Side-chain replacements in an antibody Fv against a Brevundimonas protein

The target is a DUF6968 family protein from Brevundimonas.

Target sequence: MSPPQIIASLSLDAVRADGEKIVIALAIGAPSISERHQTWACTLTLHPLLTKPQEVAGADSVQALSLTLRAARGILEDFTEKGGKLLLDAEAFPVDVWLGPRL

Starting Fv, with VH and VL each numbered sequentially: VH: EVQLVESGGGLVKPGGSLRLSCAASGFTFSDDSMNWVRQAPGKGLEWVGRISSIFFGRPTDYAAPVKGRFTISRDDSKNTLYLQMNSLKSEDTAVYYCTTAEKVGGTKIAAAYWGQGTLVTVSS VL: QSVLTQPPSVSGAPGQRVTISCTGSSSNTISSSDVYWYQQLPGTAPKLIIYGNTNRASGVPDRFSASKSGPSASLAITGLQAEDEADYYCQSHDLSRNGQTVFGTGTKVTVL

Co-folded model of the target and the binder:
Amino acid sequence: MSPPQIIASLSLDAVRADGEKIVIALAIGAPSISERHQTWACTLTLHPLLTKPQEVAGADSVQALSLTLRAARGILEDFTEKGGKLLLDAEAFPVDVWLGPRL
Amino acid sequence: EVQLVESGGGLVKPGGSLRLSCAASGFTFSDDSMNWVRQAPGKGLEWVGRISSIFFGRPTDYAAPVKGRFTISRDDSKNTLYLQMNSLKSEDTAVYYCTTAEKVGGTKIAAAYWGQGTLVTVSS
Amino acid sequence: QSVLTQPPSVSGAPGQRVTISCTGSSSNTISSSDVYWYQQLPGTAPKLIIYGNTNRASGVPDRFSASKSGPSASLAITGLQAEDEADYYCQSHDLSRNGQTVFGTGTKVTVL
Repeated sequence: MSPPQIIASLSLDAVRADGEKIVIALAIGAPSISERHQTWACTLTLHPLLTKPQEVAGADSVQALSLTLRAARGILEDFTEKGGKLLLDAEAFPVDVWLGPRL
Repeated sequence: EVQLVESGGGLVKPGGSLRLSCAASGFTFSDDSMNWVRQAPGKGLEWVGRISSIFFGRPTDYAAPVKGRFTISRDDSKNTLYLQMNSLKSEDTAVYYCTTAEKVGGTKIAAAYWGQGTLVTVSS
Repeated sequence: QSVLTQPPSVSGAPGQRVTISCTGSSSNTISSSDVYWYQQLPGTAPKLIIYGNTNRASGVPDRFSASKSGPSASLAITGLQAEDEADYYCQSHDLSRNGQTVFGTGTKVTVL
């Protein structure tokens, strides 16, 4: 299994609701044809919120990338809705600014 | 050359209001987080609050003693930072500094530049 | 509430070494976030001297150095000179309070 080329990455400091400090590693692989989905997909890494990378499929490479960003946003938003805190450069990380607003 | 110049300090009675300004030049103002820091006479440095850069969507954050009474804003078209102070108390008496936090080569440099400060005196 | 505690004062003769400690009351500041150091000469605004735990700001002599270990940070001044007489502050961020800035209590350095 060859890992896809990482095209975007971000490291966030985070504090869980119980006070546990973690580092969230976000990485997005380049869109490519997925054997599993038989269409375009990106690999999404979001450790440790995802235990393993996920493929996010789309009808073309643009949609695959767009849906991958939305998936990352949903997972991070769920983290904050459950009382987690996200930080970048020691400032509160505004999910909507980086990953777009919820539709 | 980076310059930060505070203004608007003066004498004000308890319960009064005052608005401070910080004029910035020599850098791309909108790209940097801006902070207010105060120092009571003979005392240490105390963080007042921050307004973040445009990259973060310009959110504000405040130290507990001033939250609800002070409001930080910025006008990126005028390269000016503001501090609106309401319901002033004697413990707000201090020199108020504006500072920048900038990022160079991926390393955050907090308060790399400071103004010379403006004195606010809250006294009856 | 996180507090960065420094000794109120330290002193040394010219040419000696002095150190200033900065200790966080919790794991949410020094242990988890970068430490900065500022020098404030009498009647002036503070000036950044150390950033990113150990890096000297531009124009700061190499007799200034800093380190951190766990919840504690330290600033060292070797070859102490009369112009080093000032107040010194550490600074970090409190991750449990969304990265709010926290200054240390301050240390007066006296050159004997």

Every structure and outcome described here reflects a computed view of the interface, not a laboratory measurement.

Carrying VH K103E/K108H and VL G99Y, the modelled complex appears far less stable than that of the starting design, which serves as the baseline. In CDR-H3, VH Lys103 forms a salt bridge with target Asp89, while VH Lys108 hydrogen-bonds to that residue's backbone and pairs with target Glu91. VL Gly99 in CDR-L3 only grazes the target. The variant cannot be placed reliably, but removing two positive charges and adding a negative one probably suits this acidic target loop poorly. The baseline is kept.

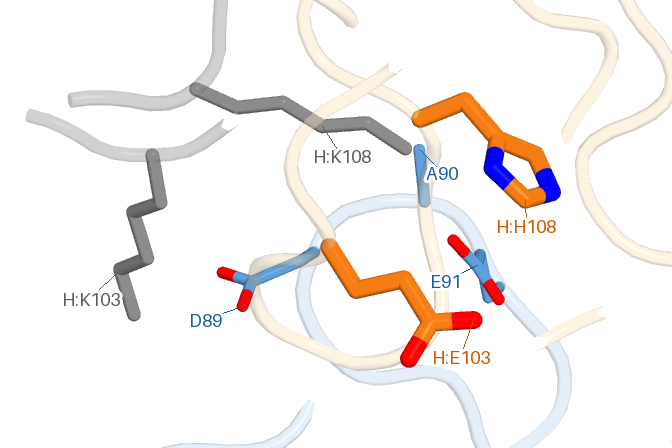
VH K103E/K108H overlaid on the baseline pose near target Asp89, Ala90 and Glu91, with old side chains gray, new ones orange and target residues blue. In every panel, a dashed line is a polar contact in that particular model; the text goes by what most predictions agree on, which may be fewer bonds.

Swap in VH S52Y/K108H and VL L95V, and the Fv is predicted to bind much more weakly. In the baseline, VH Ser52 in CDR-H2 hydrogen-bonds to target Glu91, and VL Leu95 in CDR-L3 rests on target Leu87. No dependable pose emerges. Two partners of Glu91 change at once, which may be the trouble: tyrosine needs far more room than serine, and histidine is shorter than lysine and mostly uncharged.

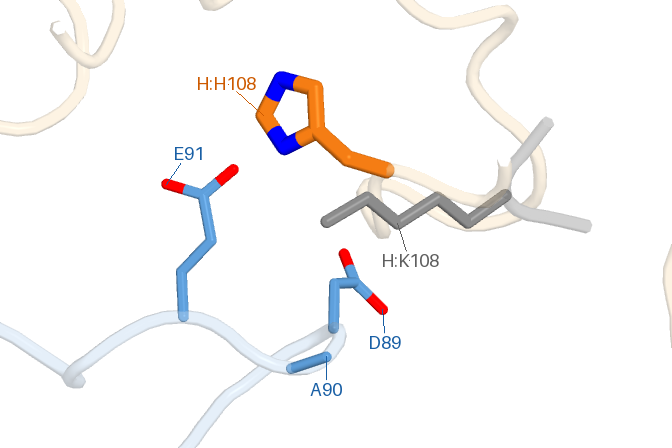
VH K108H overlaid on the baseline pose beside target Asp89, Ala90 and Glu91.

The variant VH F55L/F56L with VL G99L gives a large loss in predicted affinity. VH Phe56 in CDR-H2 ordinarily lies against target Leu88, Glu91, Pro94 and Trp98, whereas the other two positions make only glancing contact. Leucine is hydrophobic but lacks the broad, flat ring that this patch may need. With an uncertain pose and three replacements, the cause cannot be isolated.

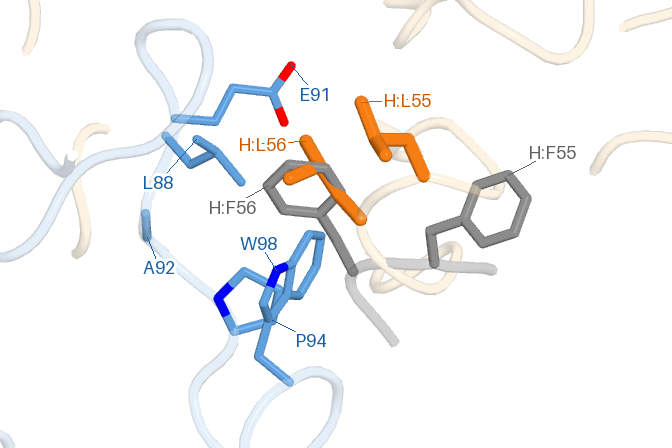
VH F55L/F56L near target Leu88, Glu91, Pro94 and Trp98.

Next is the Fv carrying VL T29S/A57P/S96L, which roughly matches the baseline in predicted binding. VL positions 29 in CDR-L1 and 57 in CDR-L2 have no lasting target contact before or after. In CDR-L3, VL Ser96 brushes target Lys85, and the leucine instead packs against target Val15. This added hydrophobic contact comes with no net benefit, so the starting design remains the baseline.

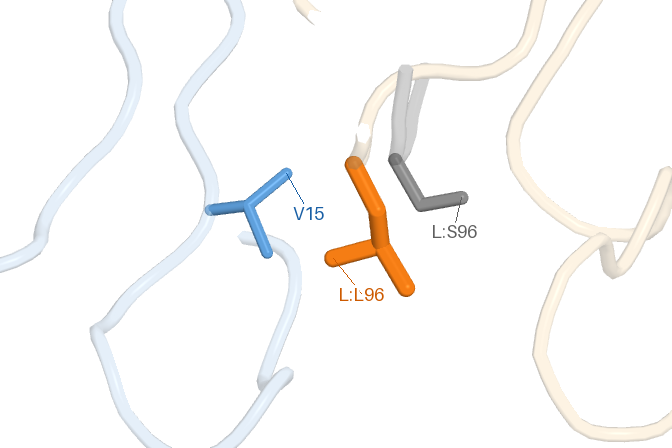
VL S96L beside target Val15.

With VH S52H/F56I and VL S96K, the modelled complex appears far less stable than the baseline. Its geometry is unresolved, but histidine may crowd the site where VH Ser52 bonds to target Glu91, and branched isoleucine may cover the VH Phe56 patch poorly. The new VL lysine could also bring like charges together near target Lys85.

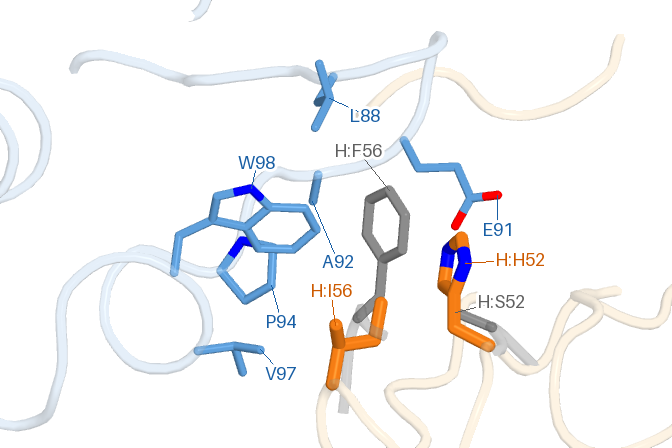
VH S52H/F56I overlaid on the baseline pose near target Leu88, Glu91, Pro94 and Trp98.

Swap in VH A101K and VL N28D/H93Y, and the Fv ends up a stronger predicted binder. VH Ala101 in CDR-H3 has no regular target contact, but lysine reaches far enough to form a salt bridge with target Glu91 and a hydrogen bond to the backbone of target Ala90. VL Asp28 in CDR-L1 turns a faint contact with target Lys21 into a salt bridge, and VL Tyr93 in CDR-L3 sits on Ala90 as the histidine does. Meanwhile, VH Lys108 releases target Asp89 and Glu91, and VH Ile109 settles against Asp89. Better charge pairing is a plausible explanation, though no single replacement can be credited. All three enter the baseline.

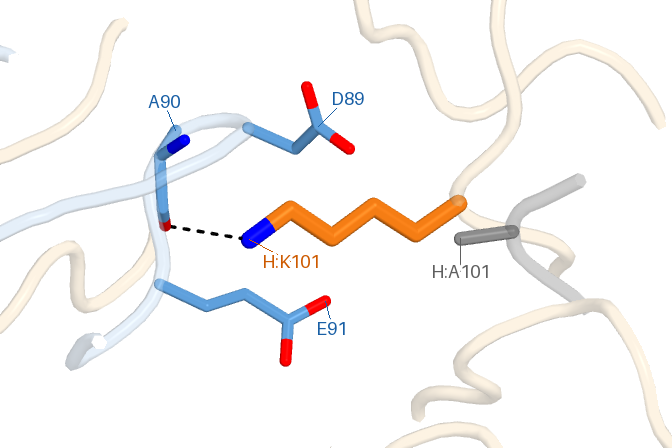
VH A101K beside target Asp89, Ala90 and Glu91.

The variant VL S96Q gives a gain in predicted affinity. Where serine only skims target Lys85, the longer glutamine also lightly touches target Val15 and Gly19, and neighbouring VL Leu95 now packs against Val15. Because the glutamine's own contacts are so light, the benefit may come from better seating of CDR-L3 on the target's strands. The replacement is carried forward.

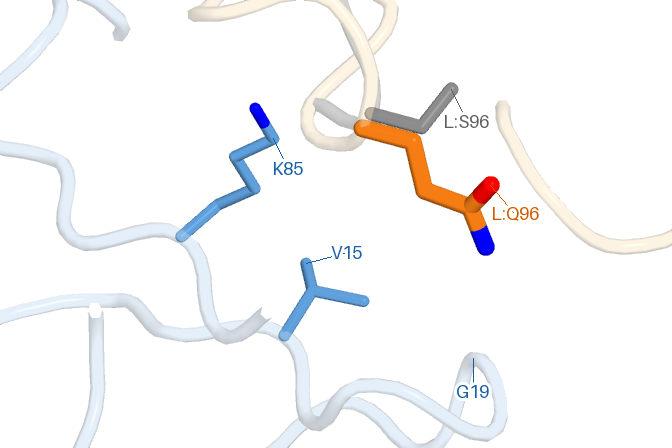
VL S96Q near target Val15, Gly19 and Lys85.

Consider the Fv carrying VH D31Y/I109V/A112L, which outperforms the baseline in predicted binding. In CDR-H3, VH Val109 lies against target Asp89 just as the larger isoleucine does. VH positions 31 in CDR-H1 and 112 in CDR-H3 make no persistent target contact with either side chain. The contacts do not explain the gain, and the three replacements join the baseline together.

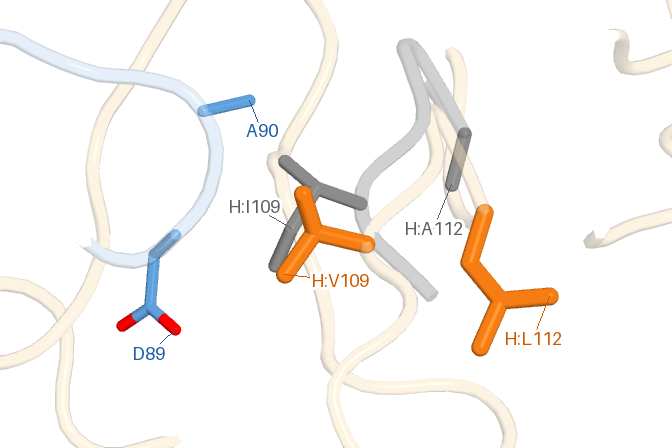
VH I109V/A112L with target Asp89 and Ala90.

Carrying VH F56W, the modelled complex appears far less stable than the baseline. Tryptophan keeps phenylalanine's contacts with target Leu88, Glu91, Pro94 and Trp98, and adds packing on target Asp89 and a hydrogen bond to the backbone of target Ala92. These contacts do not account for the loss; perhaps the larger ring fits only with strain. Phenylalanine stays.

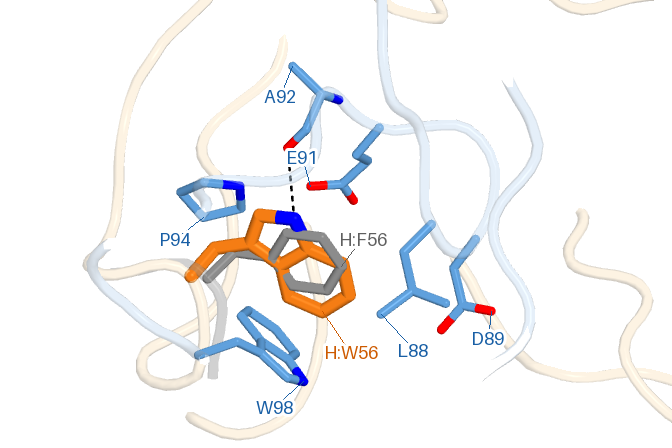
VH F56W among target Leu88, Asp89, Glu91, Ala92, Pro94 and Trp98.

Introduce VH S33D/F56W/K101R, and the Fv is expected to bind much more weakly. In the baseline, VH Ser33 in CDR-H1 hydrogen-bonds to target Glu91, while VH Lys101 engages both that carboxylate and the nearby target backbone. The variant has no trustworthy pose. Aspartate could repel Glu91 and arginine could misfit the lysine's site, but the tryptophan, already unfavorable alone, may suffice to explain the result.

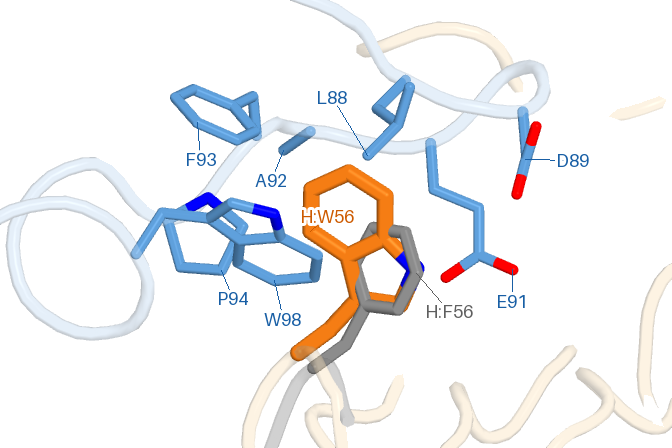
VH F56W overlaid on the baseline pose near target Leu88, Glu91, Pro94 and Trp98.

The variant VL T29I/S32I/R97L brings a gain in predicted affinity. In CDR-L1, VL Ser32 contacts target Lys21, and isoleucine extends that contact to target Val15. A hydrophobic side chain should suit both the valine and the aliphatic stem of the lysine. VL positions 29 and 97, the latter in CDR-L3, still lack steady target contact, although they may contribute indirectly. This variant becomes the baseline.

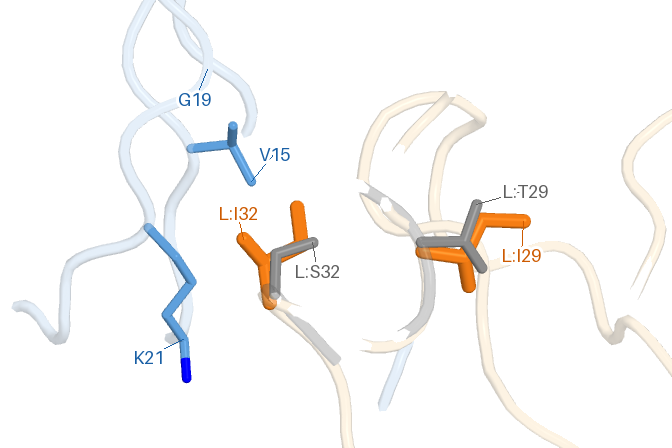
VL T29I/S32I with target Val15, Gly19 and Lys21.

Next is the Fv carrying VH F55S and VL Y93M/L95M, which falls far below the baseline in predicted binding. The methionines preserve the existing contacts, VL Met93 with target Ala90 and VL Met95 with target Val15, Lys21 and Leu87. VH Ser55 gains a backbone hydrogen bond with target Trp98, and VH Lys101 adds packing on target Glu91, but VH Phe56 loses its hold on Trp98. That loss, or the cost of ordering two flexible methionines, may outweigh the additions.

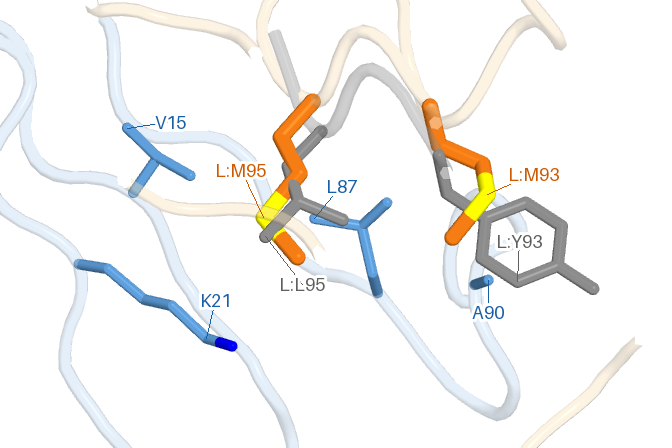
VL Y93M/L95M near target Val15, Lys21, Leu87 and Ala90.

With VH S33L/F56G and VL I32T, the modelled complex appears far less stable than the baseline. No pose is convincing, but each replacement removes something plausibly useful. Leucine lacks the hydroxyl that VH Ser33 offers target Glu91, glycine deletes the VH Phe56 ring, and threonine presents less hydrophobic surface to target Val15 and Lys21.

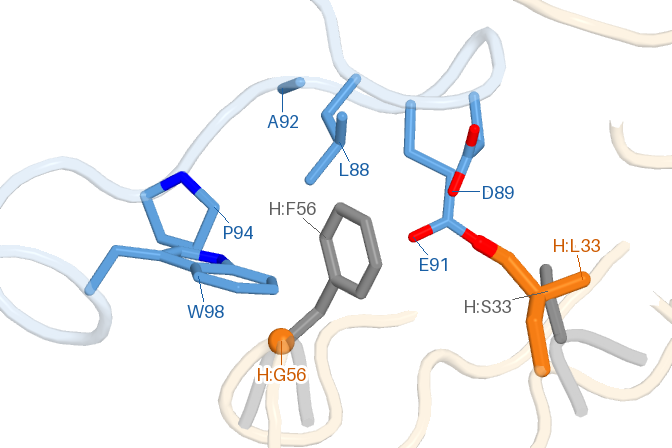
VH S33L/F56G near target Leu88, Glu91, Pro94 and Trp98.

Swap in VH F56Y/K103Y and VL N98E, and the Fv ends up a much weaker predicted binder. VH Tyr56 retains the ring's contacts and hydrogen-bonds to the backbone of target Leu88. VL Glu98 in CDR-L3 stays on target Ala92 and adds a salt bridge with target Lys85. VH position 103 merely grazes target Asp89 either way, while VL Ile32 loses target Val15. The new polar bonds may not repay the cost of shedding water, but the contacts leave the cause unclear.

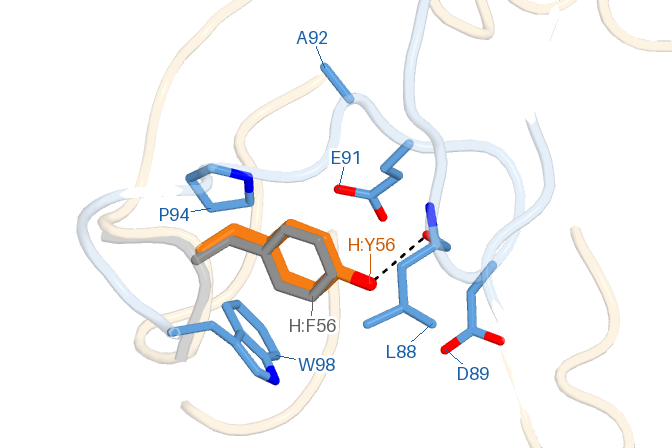
VH F56Y among target Leu88, Glu91, Pro94 and Trp98.

The variant VH F55I with VL I32P/G99S gives a large loss in predicted affinity. VH Ile55 now packs against target Trp98, while VH Phe56 ceases to. VL Pro32 keeps target Val15 but gives up target Lys21, which pairs with VL Asp34. VL Ser99 bonds to the backbone of target Ala90, as VL Asn98 leaves target Ala92. Each new contact thus accompanies a lost one, and adding a proline or removing a glycine may also distort the VL loops.

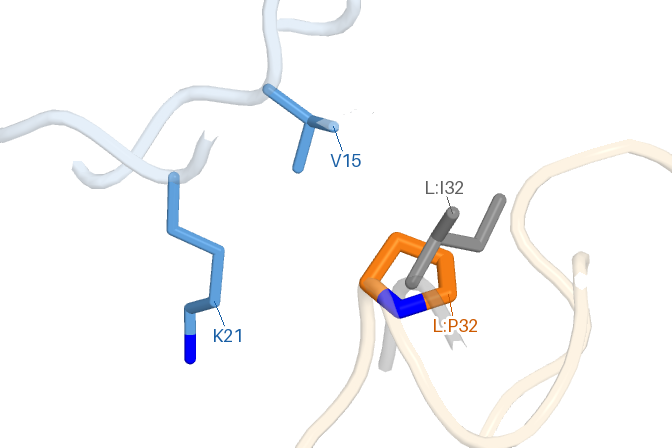
VL I32P beside target Val15 and Lys21, with the baseline Fv overlaid on the variant's pose.

Consider the Fv carrying VH S52N, which underperforms the baseline in predicted binding. Asparagine keeps the hydrogen bond to target Glu91 and also packs against it, as VH Lys101 now does, but VH Phe56 loses its contact with that residue. Even a modestly larger side chain seems to disturb the arrangement around the glutamate, in keeping with the earlier tyrosine and histidine variants. Serine is retained.

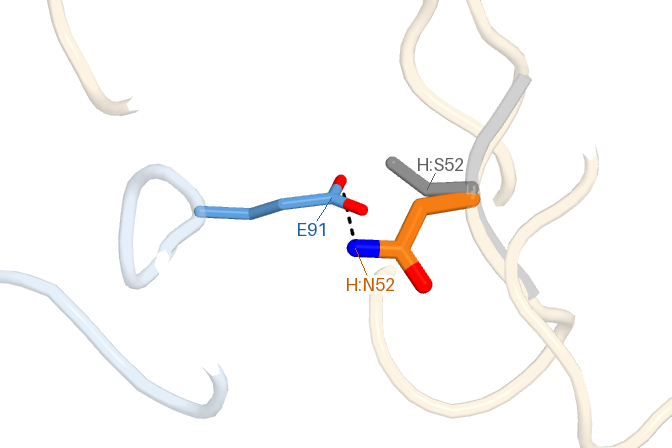
VH S52N beside target Glu91.

Carrying VH F56M and VL I32W/Y93M, the modelled complex appears far less stable than the baseline. Flexible methionines replace the rings that meet target Leu88, Glu91, Pro94 and Trp98 on the VH side and target Ala90 on the VL side. Tryptophan may also be too bulky beside target Val15 and Lys21. Without a reliable pose, these effects remain conjecture.

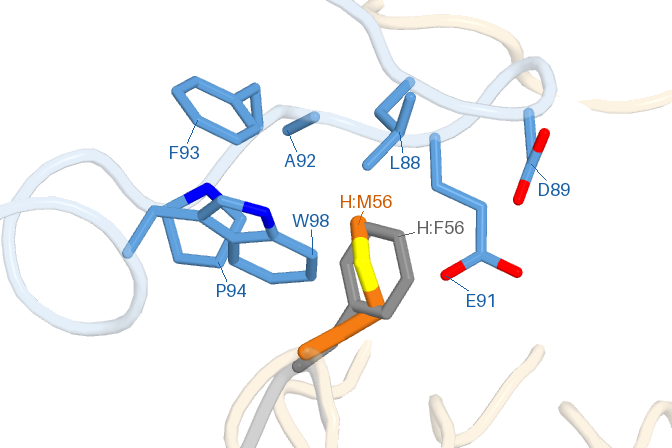
VH F56M near target Leu88, Glu91, Pro94 and Trp98.

The best design overall therefore carries VH D31Y/A101K/I109V/A112L and VL N28D/T29I/S32I/H93Y/S96Q/R97L. Its interface is modelled with confidence, and it is predicted to bind far better than the starting Fv.

Final sequence: VH: EVQLVESGGGLVKPGGSLRLSCAASGFTFSYDSMNWVRQAPGKGLEWVGRISSIFFGRPTDYAAPVKGRFTISRDDSKNTLYLQMNSLKSEDTAVYYCTTKEKVGGTKVAALYWGQGTLVTVSS VL: QSVLTQPPSVSGAPGQRVTISCTGSSSDIISISDVYWYQQLPGTAPKLIIYGNTNRASGVPDRFSASKSGPSASLAITGLQAEDEADYYCQSYDLQLNGQTVFGTGTKVTVL

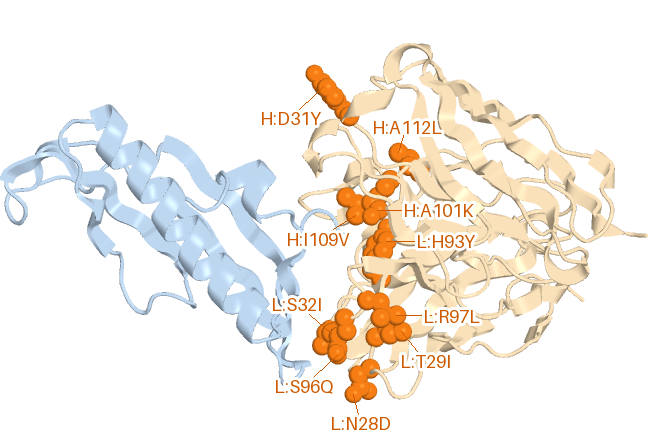
The whole final complex, with the target pale blue, the Fv pale orange and side chains that differ from the start as orange spheres.

The predictions favor a binder built around the target's acidic loop, especially Glu91. Small hydroxyl side chains at VH 33 and 52 hydrogen-bond to this glutamate, and VH Arg50 and Lys101 supply positive charge, with the lysine also bonding to the backbone of target Asp89 and Ala90. Phenylalanine is preferred at VH 56, where it spans target Leu88, Glu91, Pro94 and Trp98. VH Val109, VL Tyr93 and VL Asn98 cover target Asp89, Ala90 and Ala92, respectively. On the target's strands, the favored design places hydrophobic VL Ile32 and Leu95 over the surface formed by Val15, Lys21 and Leu87, with VL Gln96 also settling against Val15.

The predictions argue most directly against tryptophan at VH 56 and asparagine at VH 52, each unfavorable alone. Every other variant that alters these positions, or replaces VH Ser33, VH Phe55 or VL Gly99, also fares poorly, although those replacements come only in combinations. Extra hydrogen bonds and salt bridges are no guarantee of higher predicted affinity, particularly when the existing packing is disturbed.